Side-chain recognition between a minibinder and ribosomal protein uL30

The target was large ribosomal subunit protein uL30 from Xanthomonadales, and the binder was a helical minibinder of 77 residues. Every structure and outcome here was computed, and none was measured.

Target sequence: MAKTKATAAKTIRVRLFKSINGCQERHRVSVRALGLRKLNDVRELVDSPSVRGLVNQVSYLVRIEESA

Starting design: SPPSPLDRIEEISEKLIEKGMVSAHDVMVMFAKKLLKDPKAYENVDEVADIFEDILAAESPEEVDAGLDEVLKIINQ

A model of the two together, with the target as the first chain:
Amino acid sequence: MAKTKATAAKTIRVRLFKSINGCQERHRVSVRALGLRKLNDVRELVDSPSVRGLVNQVSYLVRIEESA
Amino acid sequence: SPPSPLDRIEEISEKLIEKGMVSAHDVMVMFAKKLLKDPKAYENVDEVADIFEDILAAESPEEVDAGLDEVLKIINQ
């Protein structure tokens, strides 16, 4: 087990792939809370259940980009 | 004119990420999830933003932890 390791805080890359201008305010707040402002913004965020849960709830706007 | 609650959340979130305040940002994300589920949580946005501004200005880890505990209580009510 593990661990974890080499990086104490695992990160995921999240991307805003659709404009938030037509969205309900609560969805815009959620995207902004991920640090995403405009179309095609990318942020590296800590891989936590909270972040993944939020991304899943706005999955029509935001996508996790993982190194494959 | 003063920034809207949305503008406050955005600026706070950006600063938390830039400063590497990972635990604080995680709690902000939890609050954002609450907003998606419960529109009544909008009544608390200014209070939460005020707490996070105090967290950003905190001089000690203890002040950060106290602020995060307050936000978590709001999230769980």

The starting design rested mainly on its first two helices. From the first, Leu6 lay against target Arg28, Val29 and Arg32, Ser13 against target Ala33, and Ile17 against target Leu45. Binder Glu10 formed a salt bridge with target Arg32, as did Glu14 with target Arg37 and Arg43.

From the second helix, Val22 met target Val46, while His25 and Asp26 hydrogen-bonded to the target's Ala33 backbone and Ser48, respectively. Binder Val29, Ala32 and Lys33 gathered around target Leu54, and binder Leu36 lay among target Arg26, His27, Ser30 and Gln57.

Mutant 1. Incorporating glutamate 10 to aspartate and isoleucine 17 to alanine was predicted to reduce affinity greatly. No reliable pose emerged. Shortening both first-helix side chains may have compromised the salt bridge to target Arg32 and the packing against Leu45, but their effects could not be separated.

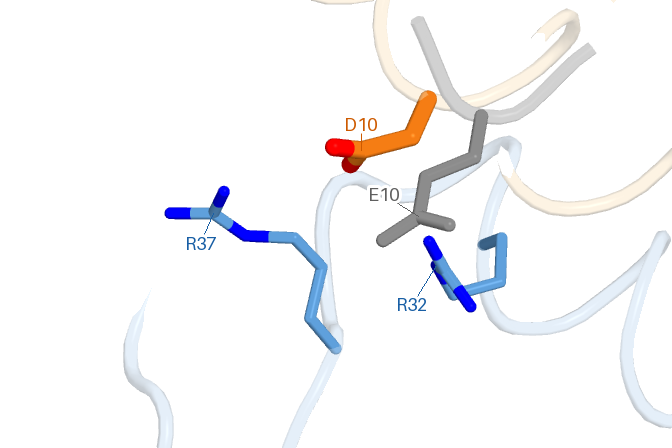
Glutamate 10 to aspartate beside target Arg32 and Arg37, with the old side chain gray, the new one orange and target residues blue. In every panel, a dashed line is a polar contact in that particular model; a bond that most other predictions lack is treated as absent in the text.

Mutant 2. For glutamate 10 to alanine, the predicted outcome was a gain of affinity, making this the running best. Alanine still touched target Arg32 but gave up the salt bridge and the contact with Arg37. That ion pair was evidently dispensable, although the contacts did not explain the gain.

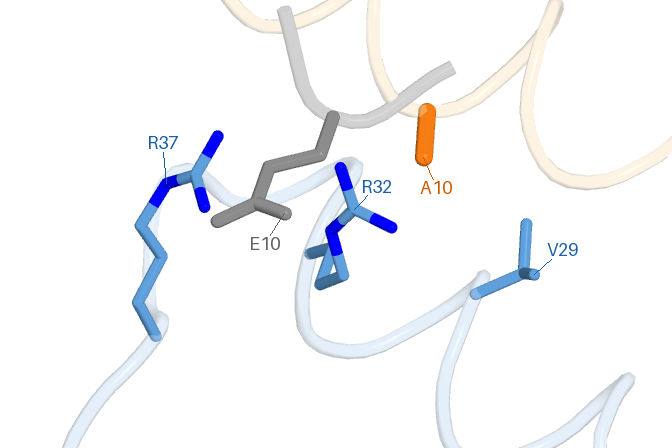
Glutamate 10 to alanine, with target Val29, Arg32 and Arg37.

Mutant 3. When aspartate 7 to lysine and alanine 32 to glutamine were applied, modelled binding weakened sharply. The complex could not be placed with confidence. Lysine reversed a charge that had paired with target Arg32, and glutamine may have crowded target Ala33 and Leu54. Either could have been responsible.

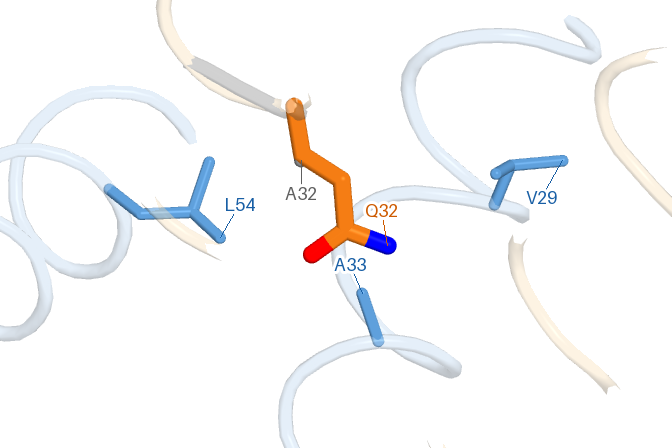
Alanine 32 to glutamine, laid onto the earlier pose, with target Val29, Ala33 and Leu54.

Mutant 4. With aspartate 65 to tyrosine, the binder was predicted to hold the target far less tightly. No dependable pose remained, yet this fourth-helix aspartate had made no consistent target contact, so the interface offered no explanation.

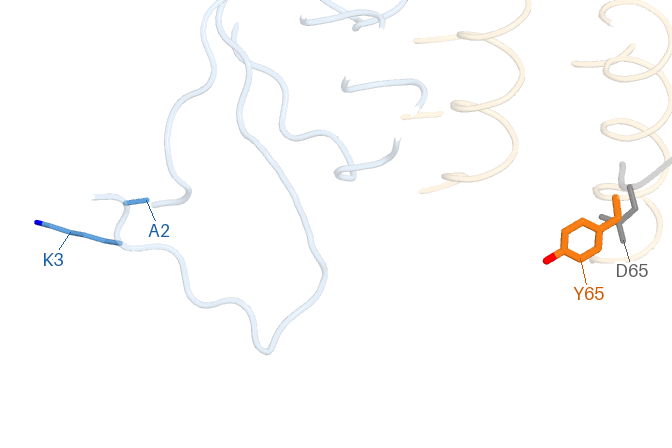
Aspartate 65 to tyrosine, with target Ala2 and Lys3.

Mutant 5. Incorporating alanine 10 to glutamine left predicted affinity about the same. Glutamine kept contact with target Arg32, reached Arg37 and hydrogen-bonded to the Gly35 backbone. The cost of ordering and desolvating a flexible amide may have offset these additions. Alanine was retained.

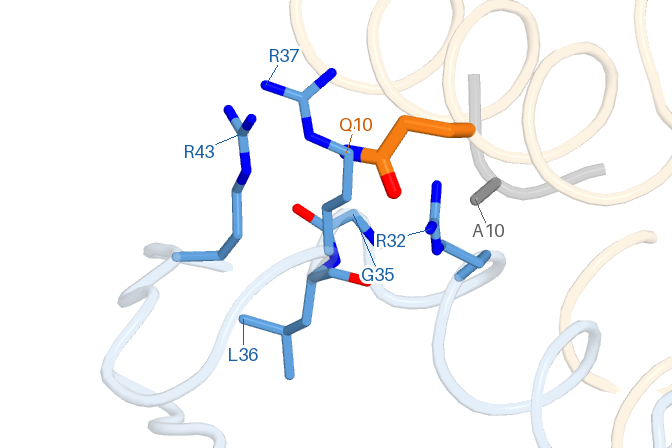
Alanine 10 to glutamine, the old binder laid onto the new pose, with target Arg32, Gly35 and Arg37.

Mutant 6. For glutamate 11 to aspartate with alanine 32 to serine, the predicted outcome was a loss of affinity. Position 11 lost a glancing contact with target Arg32. Serine, like alanine, only grazed target Ser30, Ala33 and Leu54, where a hydroxyl may have suited the largely nonpolar surroundings poorly. Neither substitution was tested alone.

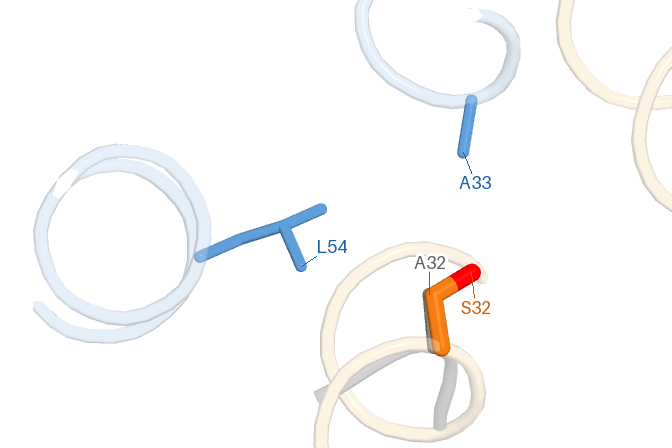
Alanine 32 to serine, with target Ala33 and Leu54.

Mutant 7. When leucine 6 to tryptophan was applied, modelled binding weakened. At the start of the first helix, the indole kept leucine's contacts with target Glu25 and Val29 and added Arg26. Its wider footprint gave no clear reason for the decline.

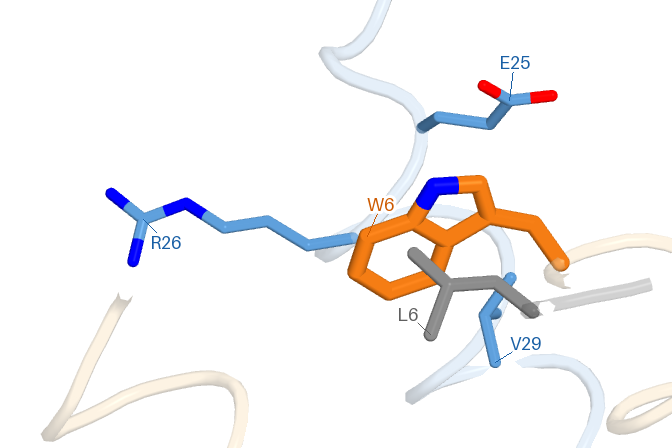
Leucine 6 to tryptophan, with target Glu25, Arg26 and Val29.

Mutant 8. With serine 13 to alanine and leucine 36 to methionine, the binder was predicted to bind more tightly, and both entered the running best. Alanine stayed against target Ala33 without serine's hydrogen bond to its backbone. Methionine preserved leucine's contacts and added target Ser30, while binder Ala32 settled against target Leu54. Better nonpolar packing at either site may have contributed.

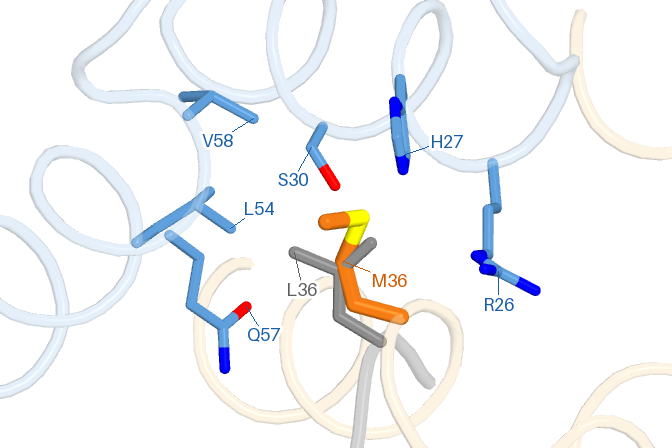
Leucine 36 to methionine, with target Arg26, His27, Ser30 and Gln57.

Mutant 9. Incorporating alanine 32 to arginine and methionine 36 to isoleucine was predicted to reduce affinity severely. No credible pose was found. Arginine may have been too large and polar for alanine's place against target Leu54, or the beta-branched isoleucine may have fitted poorly between target Arg26 and Gln57.

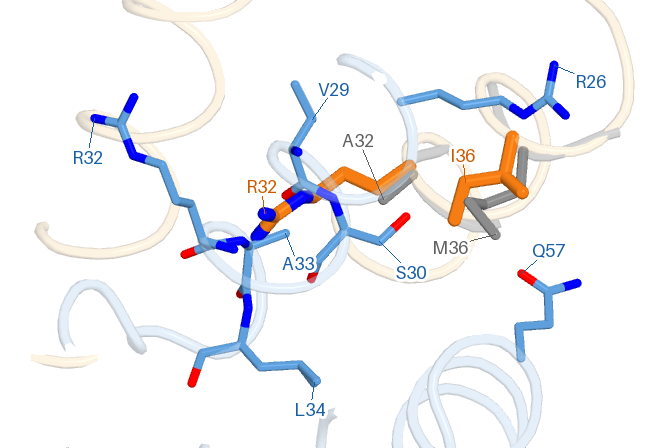
Methionine 36 to isoleucine and alanine 32 to arginine, laid onto the earlier pose, with target Arg26, Ser30, Ala33 and Gln57.

Mutant 10. For methionine 30 to tyrosine, the prediction was essentially no change in affinity. Both side chains merely brushed target Ser50, suggesting that this second-helix position lay at the interface's margin. Methionine stayed.

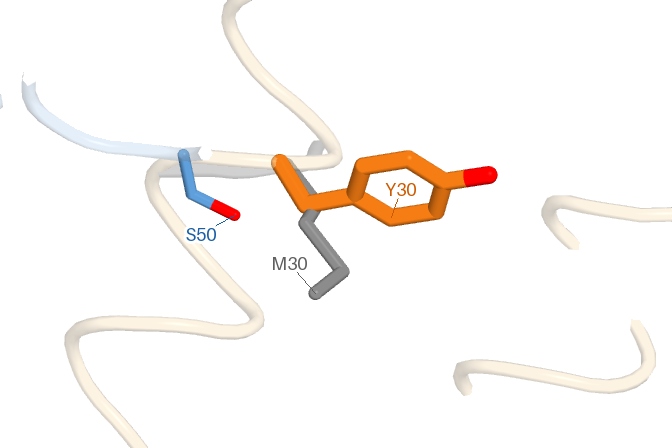
Methionine 30 to tyrosine, with target Ser50.

Mutant 11. When lysine 33 to leucine was applied, modelled binding strengthened, giving a new running best. Leucine kept the contacts with target Gly53 and Leu54 and exchanged Gln57 for Ser50. Glycine leaves a shallow hollow on a helix, and leucine plausibly covered this one without the cost of partly burying a charge.

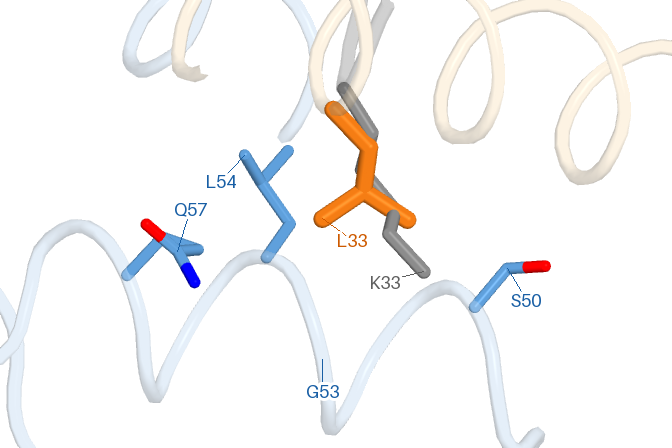
Lysine 33 to leucine, with target Ser50, Gly53, Leu54 and Gln57.

Mutant 12. With aspartate 26 to histidine and methionine 36 to leucine, the binder was predicted to bind less tightly. Histidine touched target Val46 and kept the hydrogen bond to Ser48, but lost that to Ser50. Leucine gave up target His27, Ser30 and a backbone hydrogen bond with Arg26. Either set of losses could have mattered.

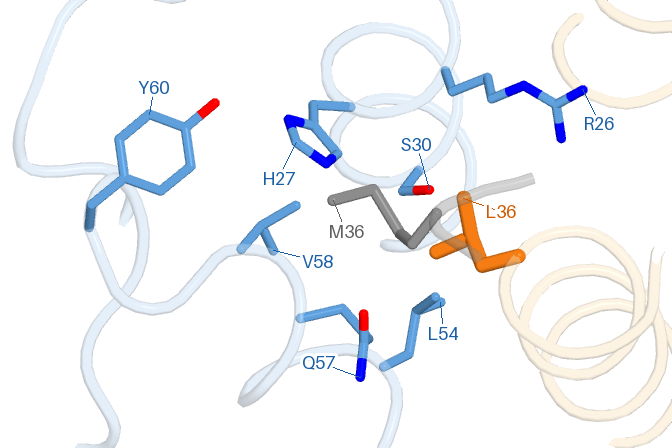
Methionine 36 to leucine, with target Arg26, His27, Ser30 and Gln57.

Mutant 13. Incorporating aspartate 7 to serine and leucine 33 to valine scarcely altered predicted affinity, and neither was kept. Position 7 made only faint contacts before and after. Valine no longer reached target Ser50 or Gly53 but still covered Leu54, perhaps the more important partner.

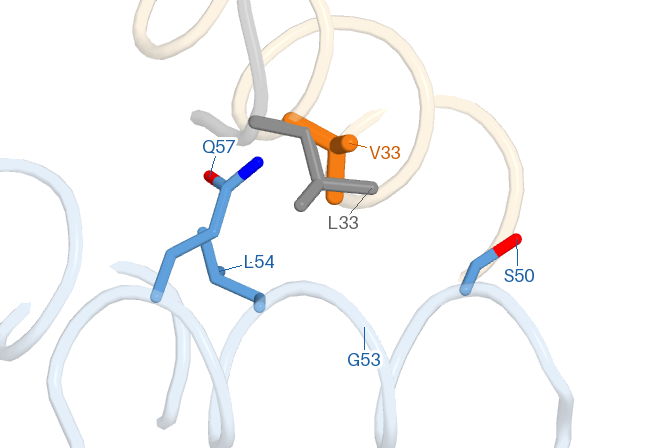
Leucine 33 to valine, with target Ser50, Gly53 and Leu54.

Mutant 14. For alanine 32 to valine with methionine 36 to leucine, the predicted outcome was a gain of affinity, and both joined the running best. Valine lay against target Ser30 and Leu54, as alanine had, and may have filled the space better despite losing a backbone hydrogen bond to Ser30. Leucine shed the same contacts as in mutant 12, but neither substitution's share was isolated.

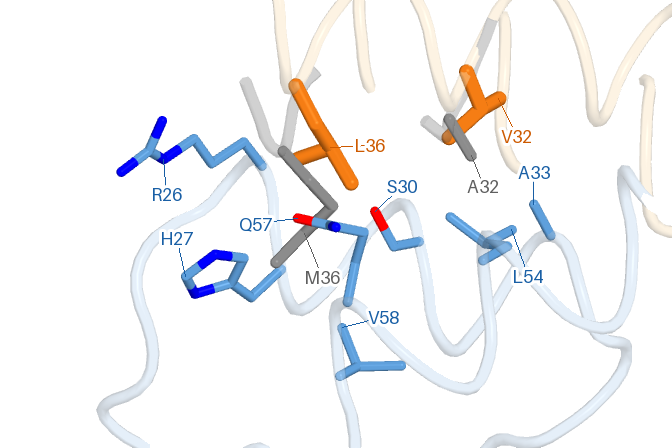
Methionine 36 to leucine and alanine 32 to valine, with target Arg26, Ser30, Leu54 and Gln57.

Mutant 15. When leucine 6 to tyrosine and alanine 10 to leucine were applied, modelled binding weakened greatly. Both positions kept their partners, and Leu10 added target Ala33. However, binder Ala13 lost that same residue, and binder Glu14 lost its salt bridge to target Arg32, suggesting that the added bulk unsettled the first helix.

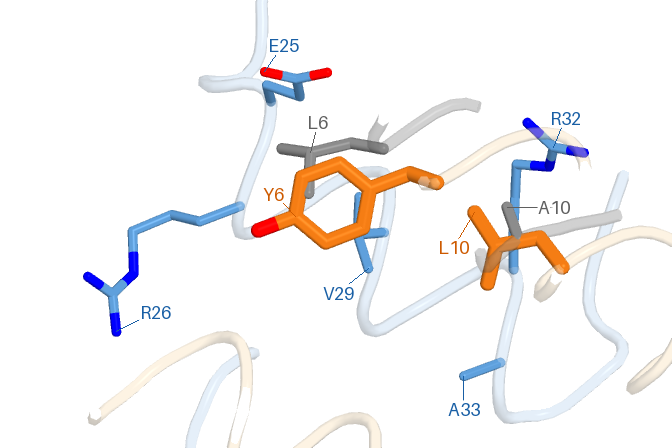
Alanine 10 to leucine and leucine 6 to tyrosine, with target Glu25, Val29, Arg32 and Ala33.

Mutant 16. With valine 29 to isoleucine, the binder was predicted to bind about as tightly. Isoleucine kept target Ser50, Val51 and Leu54 and also reached Ala33. The site seemed to accept an extra carbon without rewarding it, and valine remained.

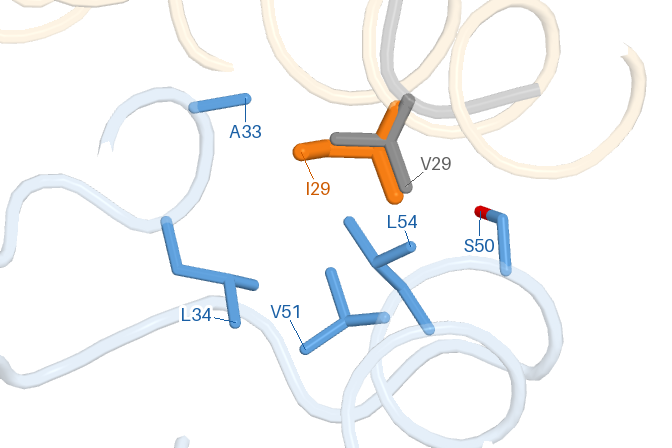
Valine 29 to isoleucine, with target Ala33, Ser50, Val51 and Leu54.

Mutant 17. Incorporating alanine 10 to isoleucine and aspartate 26 to serine was predicted to reduce affinity sharply. Isoleucine met only alanine's partners, target Val29 and Arg32. Serine traded the hydrogen bond to target Ser48 for a backbone one to Ser50, and binder Asp7 lost its salt bridge to target Arg32. These polar losses may have mattered, though neither substitution could be singled out.

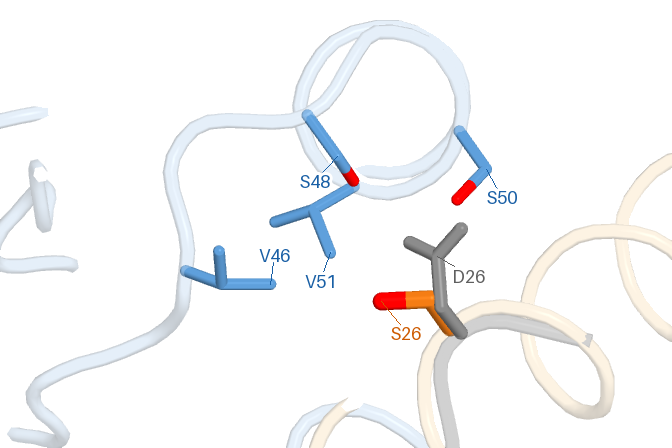
Aspartate 26 to serine, with target Val46, Ser48 and Ser50.

Mutant 18. For alanine 13 to tryptophan, the predicted outcome was a large loss of affinity. No trustworthy pose was obtained. Alanine had sat directly against target Ala33, where there was probably no room for an indole between the helices.

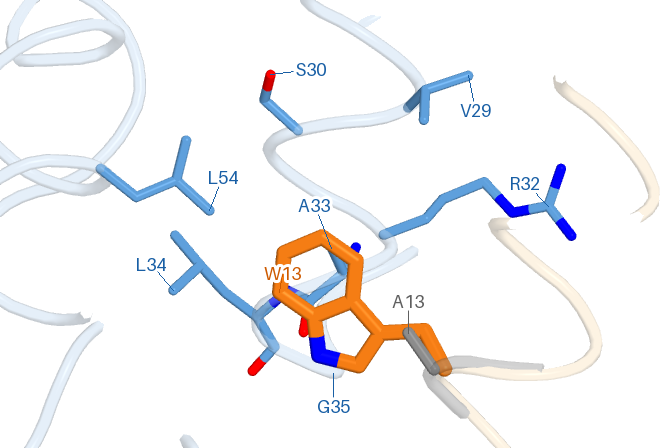
Alanine 13 to tryptophan, laid onto the earlier pose, with target Arg32, Ala33 and Leu34.

Mutant 19. When serine 4 to lysine was applied, modelled binding persisted almost unchanged. This loop residue lost its hydrogen bond to target Glu25 and brought a positive charge near Arg28, changes perhaps softened by solvent exposure. Serine was kept.

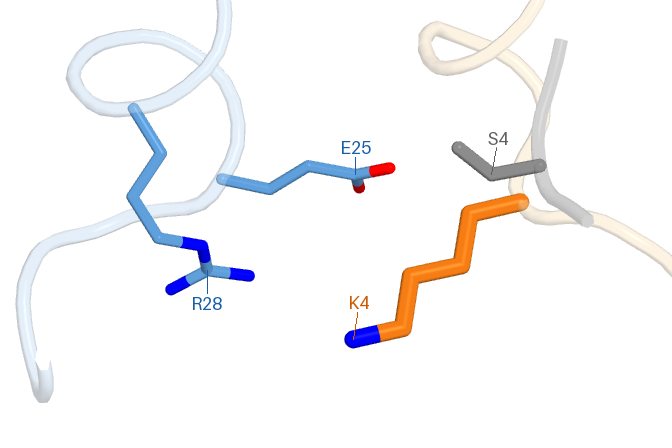
Serine 4 to lysine, with target Glu25 and Arg28.

The best design overall was mutant 14, which had a confidently modelled interface and was predicted to bind far better than the start. It carried glutamate 10 to alanine, serine 13 to alanine, alanine 32 to valine and lysine 33 to leucine, with position 36 back at leucine.

Final design: SPPSPLDRIAEIAEKLIEKGMVSAHDVMVMFVLKLLKDPKAYENVDEVADIFEDILAAESPEEVDAGLDEVLKIINQ

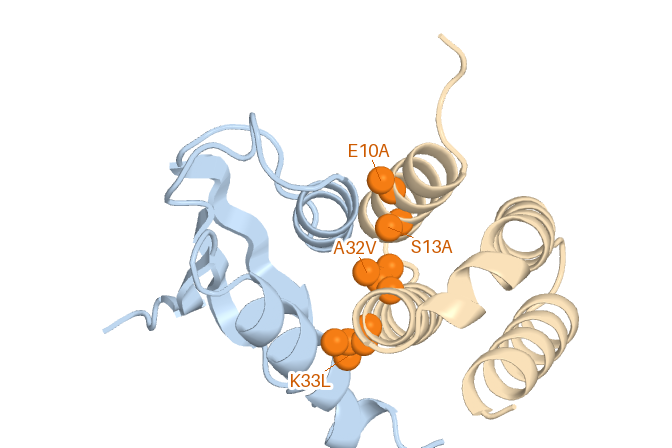
The final complex, with the target pale blue, the binder pale orange and side chains that differ from the start as orange spheres.

The predictions favored an aliphatic cluster around target Leu54, with valine or isoleucine at binder position 29, valine at 32 and leucine at 33, flanked by leucine or methionine at 36 against target Arg26 and Gln57. On the first helix they favored leucine at 6, alanine or glutamine at 10, and alanine at 13 opposite target Ala33. The preferred design also kept binder Glu14 paired with target Arg32 and Arg37, His25 bonded to the target's Ala33 backbone, and Asp26 bonded to target Ser48.

The predictions disfavored tryptophan at binder positions 6 and 13 and, for unclear reasons, tyrosine at 65. Less certainly, because the evidence came from paired substitutions, they argued against polar or charged side chains at 32, bulky aliphatic ones at 10, and replacing the aspartate at 26.